Substitutions in a nanobody modelled against a Nocardia DUF6624 protein

The target was the DUF6624 domain-containing protein of Nocardia beijingensis, possibly a single domain of it: MPLLRQSVAEGKADRVHLAYLDDRVRTREKRPQVYGTQSLGLGGQICLLPIETLGRVNDRRAELGLPPLKEEDIANAWTIDEILVLSITY

The starting nanobody, numbered sequentially along its chain, was: EVQLQASGGGLVQAGGSLRLSCAASRSISDLNELGWYRQAPGKQRELVASINFLDILYYPDSVKGRFAISRDNAENTVYLQMNSLKPEDTAVYYCNTWDFRGRSFWGQGTQVTVSS

Predicted complex (target, then binder):
């Protein structure tokens, strides 16, 4: 993502796109996301994937002009421990 | 838009096995979760297996240990292996997916009938 990050630093229109891609990369690596843009379906239930520093996620979203996440959705987000445990296959 | 086609149903004796297939009209590697549901006459549709983009699997207790979901991204196909079938597994089986924008897509069903 270095080349994409550099492009976004120079252009305002792509900030949201970078946030989405950064979160997508993090979640595929089973790392907490920064902006809360990624969800995971499990058993038909959709919840946000783990989010870094939950208390500041809406501040980070506001810096990009994204609407705030609902407190209910934040509270129901998967934890990183849950994702790591669930990633063990049979 | 994703078009899904389920197949592989049929009549089987109790204790037998069936393998269902669900072919997708586009790449399944770009989808969040793929799943199998079933609906028996007069009952609500219920989830029986799912696999998500992190390869995390889900099964309700009623089928756990008997059913196995898998996918083949190269063939854009999701499978449901059903073993140790019981008469109560008789239902129309549907495959389902939803994308990263939260939109859900359903295929036509395939009938599974388990005789006692």
């Amino acid at each position: 993502m270095p080349l994409l990050r550099q492009s976004v630093a120079e252009g305002k229109a792509d900030r949201v796109h970078l946030a989405y891609l950064d979160d997508r990369v993090r979640t595929r690596e089973k790392r907490p996301q920064v902006y809360g843009t990624q969800s995971l379906g499990l058993g038909g239930q959709i919840c946000l994937l783990p989010i870094e520093t939950l208390g500041r996620v809406n501040d980070r979203r506001a810096e990009l002009g994204l609407p705030p996440l609902k407190e209910e959705d934040i509270a129901n987000a998967w934890t990183i421990d849950e994702i790591l445990v669930l990633s063990i296959t049979y | 838009e994703v078009q899904l086609q389920a197949s592989g149903g049929g009549l089987v004796q109790a204790g037998g096995s069936l393998r269902l297939s669900c072919a997708a009209s586009r790449s399944i590697s770009d989808l969040n979760e793929l799943g199998w549901y079933r609906q028996a006459p007069g009952k609500q549709r219920e989830l029986v297996a799912s696999i998500n983009f992190l390869d995390i699997l889900y099964y309700p207790d009623s089928v756990k240990g008997r059913f196995a979901i898998s996918r083949d991204n190269a063939e854009n196909t999701v499978y449901l292996q059903m073993n140790s079938l019981k008469p109560e597994d008789t239902a129309v089986y549907y495959c389902n997916t939803w994308d990263f924008r939260g939109r859900s897509f359903w295929g036509q069903g395939t009938q599974v009938t388990v005789s006692s």

All structures and binding effects were predicted from computer models of the interface, and none was measured.

The first step was F100D, in CDR3 of a binder that could not yet be placed reliably on the target. In this variant, predicted recognition improved over the starting design, and it became the running best. Asp100 held no persistent target contact, so the contacts did not explain the gain.

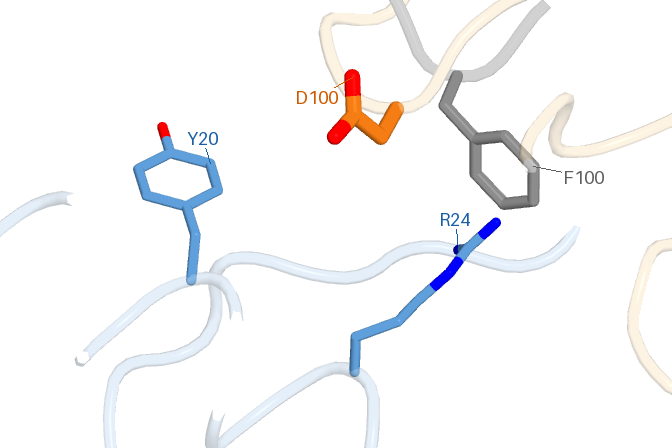
F100D near target Tyr20 and Arg24, with the old side chain gray, the new orange and target residues blue. Dashes in these pictures mark polar contacts in a single prediction; the description keeps to bonds found in a majority of the models.

N32T+N52P replaced two binder asparagines. Asn32 in CDR1 had hydrogen-bonded to the backbone of target Ser39 and Gly41, while Asn52 in CDR2 had bonded to the Gly41 backbone and rested on Leu40. With this pair, the binder was predicted to bind far less tightly. No dependable pose remained. Losing amides suited to exposed backbone was a plausible cause, although the two effects could not be separated.

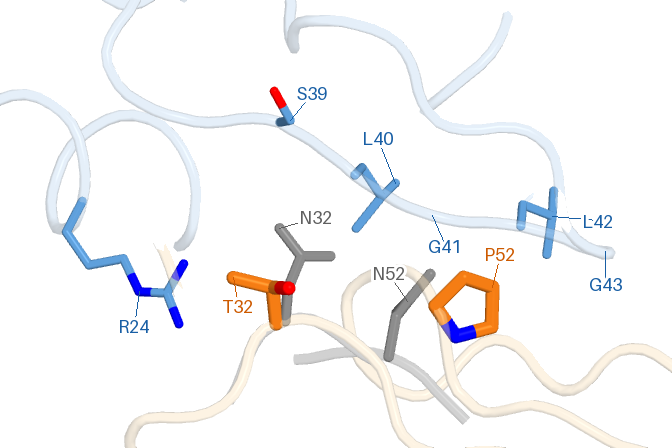
N32T+N52P overlaid on the earlier pose, beside target Ser39 to Gly43.

D30L+L57N altered Asp30 in CDR1, which formed a salt bridge with target Arg28 and a backbone hydrogen bond to Arg24, and Leu57 in CDR2, which lay against target Tyr90. Put simply, the pair weakened predicted binding. The variant had no well-defined position, and either the lost charge or the lost nonpolar contact might have been responsible.

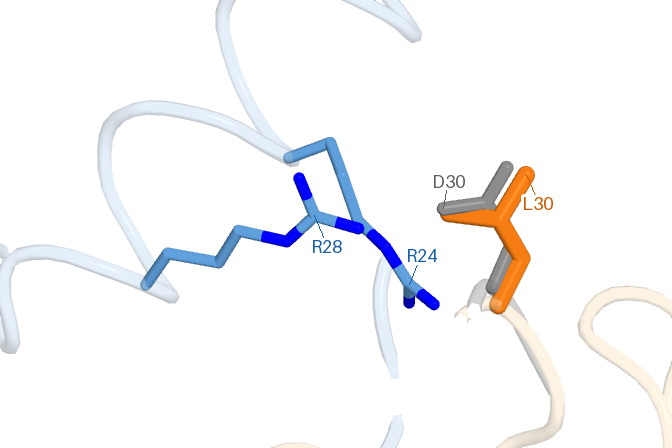
D30L beside target Arg24 and Arg28.

F53H+Y58F lay in CDR2, where Phe53 packed against target Arg24, Arg28, Leu40 and Leu49, and Tyr58 against Gly43. In this variant, computed recognition was much poorer than in the running best. The model found no convincing arrangement. A smaller, polar histidine may have suited the leucines and arginine stems poorly, but this step did not isolate it.

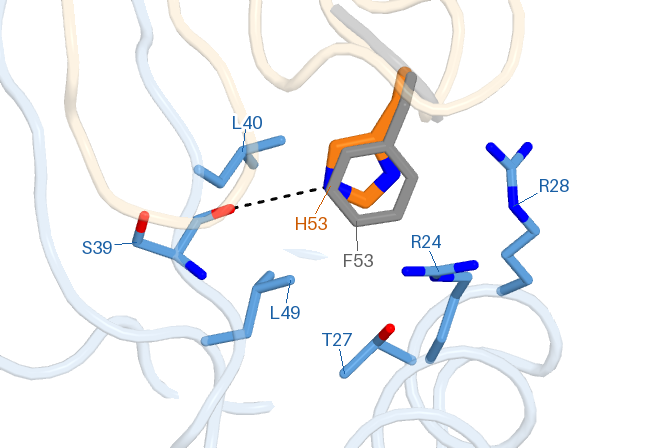
F53H among target Arg24, Arg28, Leu40 and Leu49.

L57H returned to the binder leucine resting on target Tyr90. With it, the binder appeared in the model to bind about as tightly, and the running best stood. Histidine also met Tyr90, suggesting that a ring could serve in place of leucine.

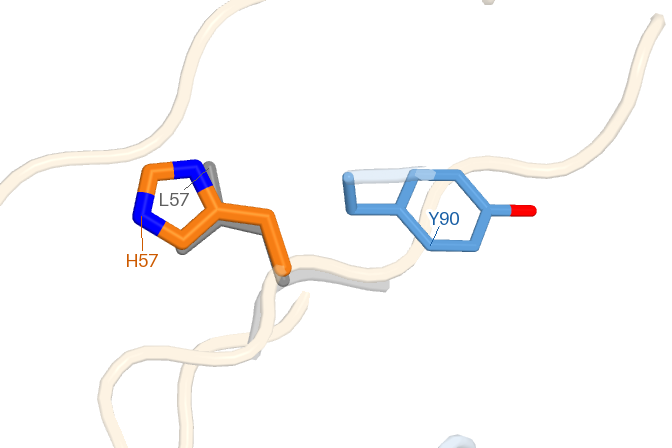
L57H beside target Tyr90.

D100N removed the charge from binder Asp100, which had no lasting target partner. The binder was predicted to stick much as before, and Asp100 was retained. Asparagine likewise made no regular contact, so the first gain probably did not depend on negative charge.

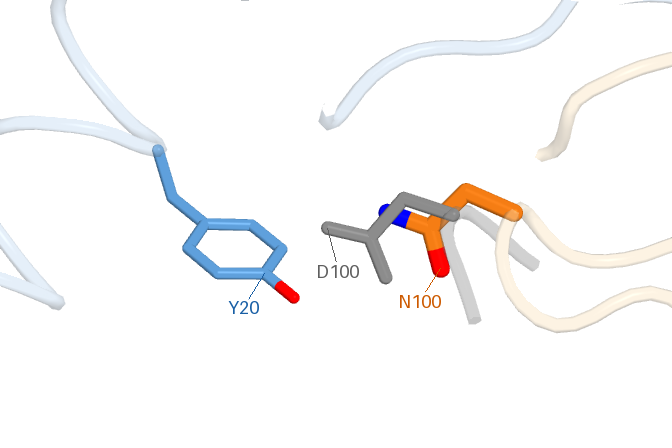
D100N near target Tyr20.

W98Y shrank the CDR3 ring that leaned on target Ile46. Predicted recognition roughly equalled that of the running best, which kept its tryptophan. Tyrosine only grazed target Gly44, implying that the Ile46 contact was dispensable at this stage.

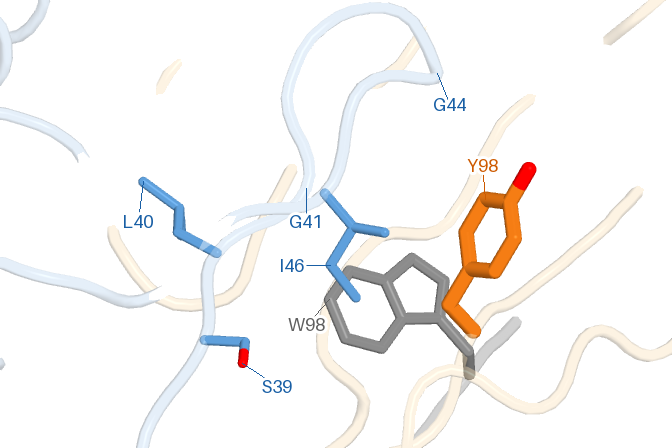
W98Y near target Gly44 and Ile46.

N32F+I56K replaced binder Asn32, bonded to the backbone of target Ser39 and Gly41, and Ile56 in CDR2, which packed against target Leu86. With both changes, the binder was expected to bind far less tightly. Its placement became uncertain. Phenylalanine could not supply the amide's hydrogen bonds and lysine brought charge to a nonpolar contact, so either might have contributed.

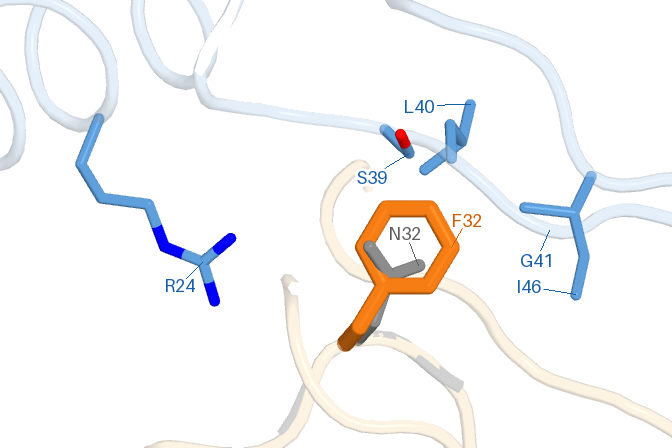
N32F overlaid on the earlier pose, near target Ser39, Leu40 and Gly41.

I56T changed only the binder isoleucine against target Leu86. Put simply, it made the binder stick far less tightly in the prediction. No reliable pose emerged. Threonine is branched like isoleucine but shorter and polar, and probably covered the leucine poorly.

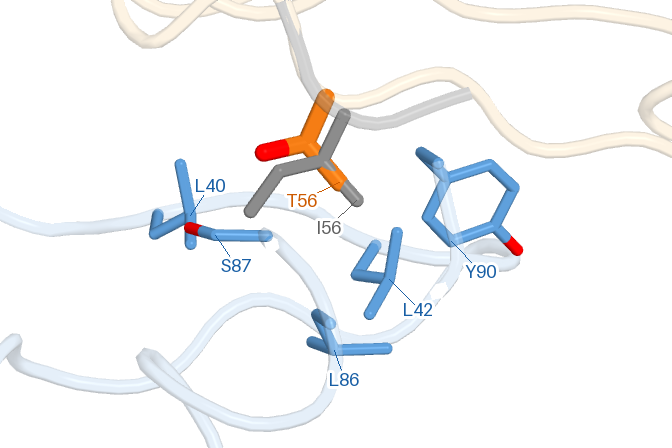
I56T near target Leu42, Leu86 and Tyr90.

Y58F+Y59F removed the hydroxyls of binder Tyr58, which lay on target Gly43, and Tyr59, which brushed Tyr90. In this variant, modelled recognition was about equal to that of the running best, and neither substitution was kept. Both contacts persisted, so the hydroxyls seemed unnecessary. This also pointed to F53H as the likelier cause of the loss with F53H+Y58F.

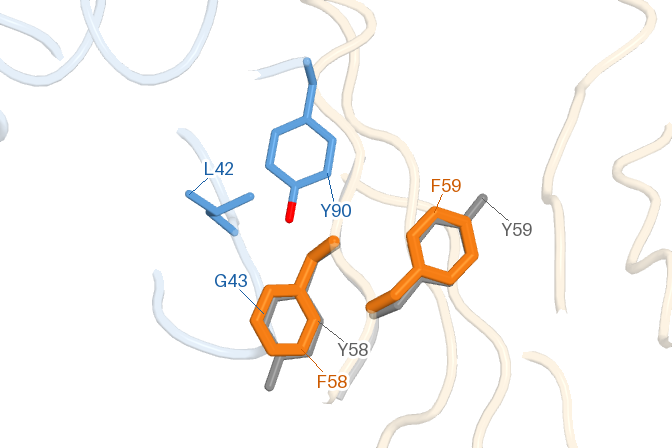
Y58F+Y59F beside target Gly43 and Tyr90.

I56E put an acid in place of the binder isoleucine touching target Leu86. With it, the binder was computed to bind much less tightly. The complex could not be modelled with confidence, consistent with the cost of stripping water from a carboxylate beside a hydrocarbon surface.

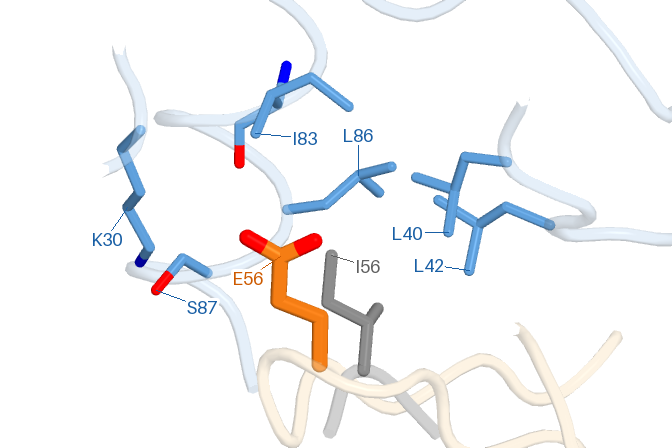
I56E near target Lys30, Leu42 and Leu86.

N52V replaced binder Asn52, which touched target Leu40 and hydrogen-bonded to the Gly41 backbone. It left the binder with a far weaker predicted hold and no settled orientation. Valine is similar in size but has no polar side-chain atoms, suggesting that packing could not replace the hydrogen bond.

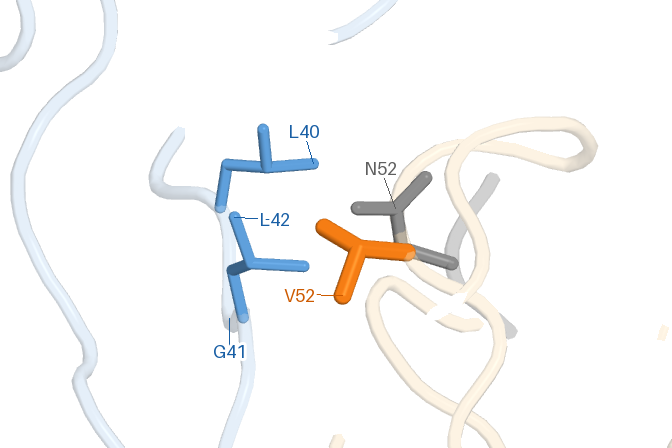
N52V overlaid on the earlier pose, beside target Leu40, Gly41 and Leu42.

E33S shortened the CDR1 glutamate that lay against target Gly41. In this variant, predicted recognition was poorer than in the running best. A trustworthy pose was lacking, perhaps because serine was too short to cover this stretch of the target.

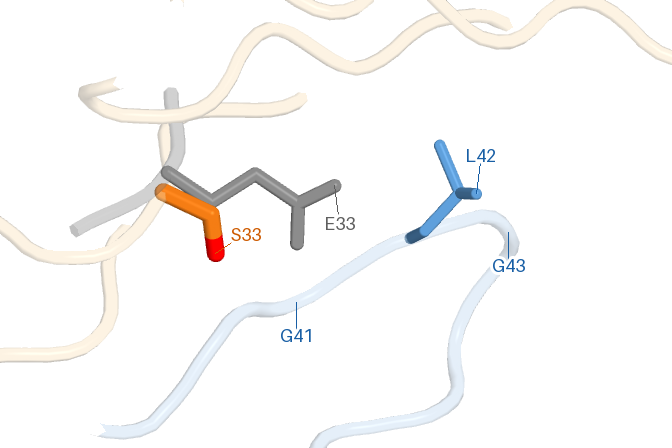
E33S beside target Gly41, Leu42 and Gly43.

I56V trimmed one carbon from the binder side chain contacting target Leu86. With it, the binder appeared in the model to bind less tightly. Its position was again unresolved, although the predicted loss was smaller than with threonine or glutamate. The site therefore seemed to need both nonpolar character and the reach of isoleucine.

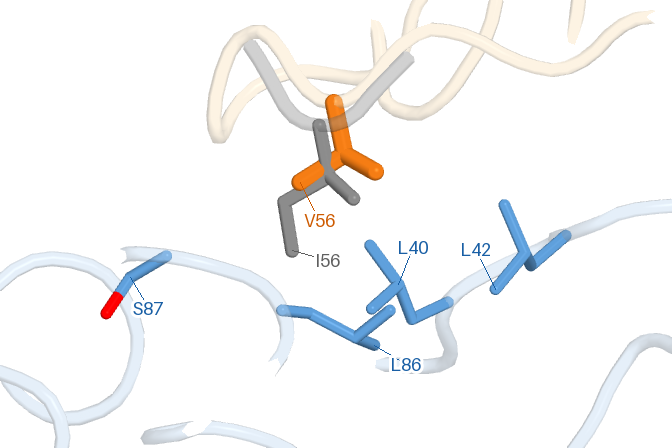
I56V near target Leu42 and Leu86.

N52Y introduced a large ring where binder Asn52 met target Leu40 and the Gly41 backbone. Put simply, it greatly weakened predicted binding. No credible pose was obtained. Like valine, tyrosine presumably could not reproduce the short amide's hydrogen bond, and its bulk may have added crowding.

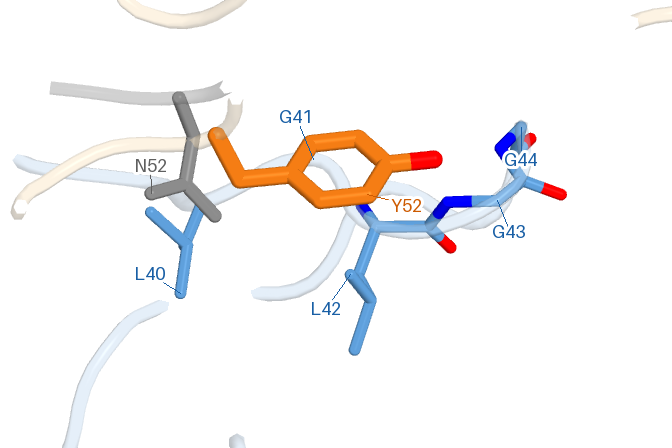
N52Y overlaid on the earlier pose, beside target Leu40 to Gly44.

L54Y enlarged the CDR2 leucine that packed against target Arg28 and Leu40. In this variant, predicted recognition improved, and it became the running best. Tyr54 hydrogen-bonded to the backbone of target Thr27 and lay against Thr27, Lys30, Leu40, Leu49 and Ile83. A broad ring with a polar tip apparently suited this mixed surface well enough to offset two losses, the salt bridge from binder Asp30 to target Arg28 and the packing of binder Phe53 on target Arg24.

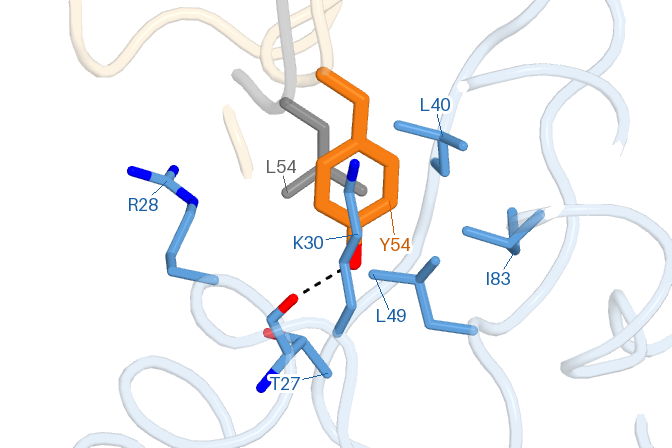
L54Y among target Thr27, Lys30, Leu40, Leu49 and Ile83.

D30Y+L57A changed binder Asp30, now only skimming target Arg24 and Arg28, and Leu57, which packed on target Tyr90 and made a backbone hydrogen bond to it. With this pair, the binder was predicted to bind less tightly. Tyr30 settled against Arg24 and binder Arg101 reached target Tyr20, but Ala57 scarcely met target Leu42, and binder Glu33 lost its packing on that leucine. The lost Tyr90 contact or the missing acid may have outweighed the new packing.

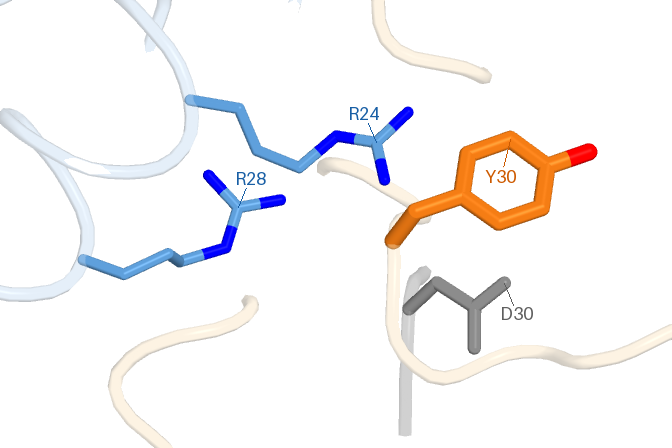
D30Y beside target Arg24 and Arg28.

E33Y+G102L replaced binder Glu33, which packed on target Gly41 and Leu42 and hydrogen-bonded to the backbone of Gly43 and Gly44, and Gly102 in CDR3, which had no consistent contact. Together they made the binder stick more tightly in the prediction, and both were carried forward. Tyr33 covered target Gly41, Leu42, Gly44 and Ile46 while retaining a hydrogen bond to the Gly44 backbone, and Leu102 reached target Asp73. Binder Asn32 gave up its Leu40 contact and its earlier backbone bonds, instead packing and hydrogen-bonding with Ser39 and pairing backbone to backbone with Gly41. Wider coverage probably helped, but neither substitution could be credited alone.

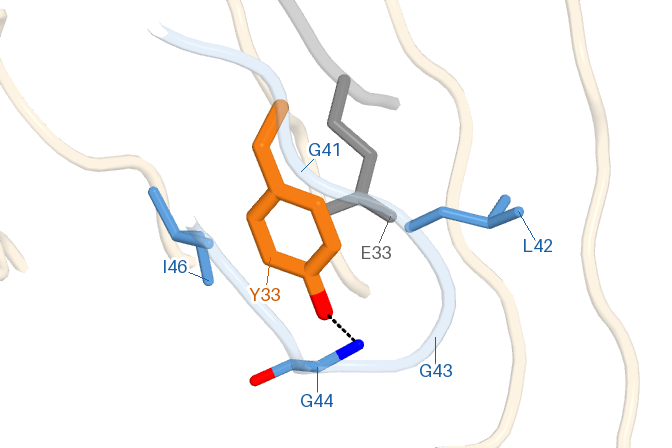
E33Y beside target Gly41 to Gly44 and Ile46.

Y58H exchanged the binder ring lying on target Gly43. Predicted recognition was about equal to that of the running best, so Tyr58 stayed. Histidine kept the contact, as phenylalanine had, suggesting that various flat rings could lie against this glycine.

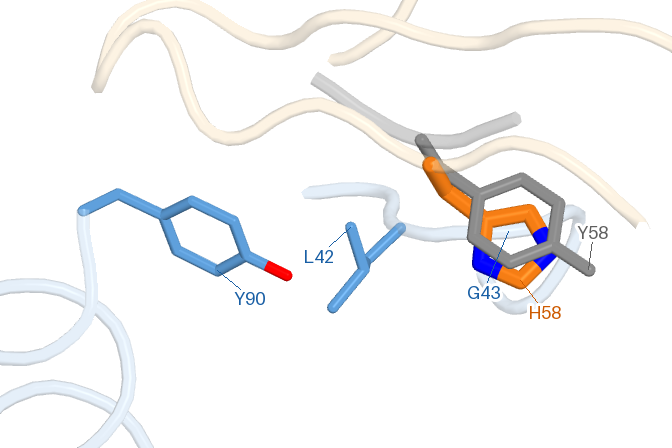
Y58H beside target Leu42, Gly43 and Tyr90.

The best design overall carried E33Y+L54Y+F100D+G102L. It was predicted to bind far better than the starting nanobody, although its modelled interface was only moderately certain. Its sequence was: EVQLQASGGGLVQAGGSLRLSCAASRSISDLNYLGWYRQAPGKQRELVASINFYDILYYPDSVKGRFAISRDNAENTVYLQMNSLKPEDTAVYYCNTWDDRLRSFWGQGTQVTVSS

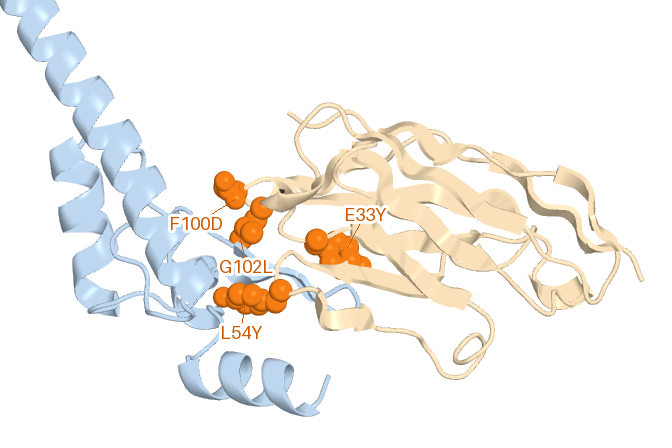
The final complex, with the target pale blue, the binder pale orange and side chains differing from the start as orange spheres.

The predictions favored a binder whose CDR1 and CDR2 followed the target's glycine-rich stretch from Ser39 to Gly44. Binder Asn32, Tyr33, Ser50 and Asn52 supplied hydrogen bonds there, with the clearest evidence for a small amide at position 52. Beside them, the models favored large side chains: Phe53 against target Arg28, Leu40 and Leu49, Tyr54 bonded to Thr27 and packed on Lys30, Leu40 and Ile83, and Ile56 against Leu42, Leu86 and Tyr90. Binder Asp30 finished in a salt bridge with target Arg24 and Leu102 against Asp73, though neither was tested alone.

Binder positions 57, 58, 59 and 98 tolerated the alternative rings tried, and position 100 fared better with aspartate or asparagine than with phenylalanine. The predictions argued against removing the amide at 52, making position 56 shorter, polar or charged, and shrinking position 33 to serine. Less directly, because only paired substitutions tested them, they discouraged replacing Asn32 or Phe53.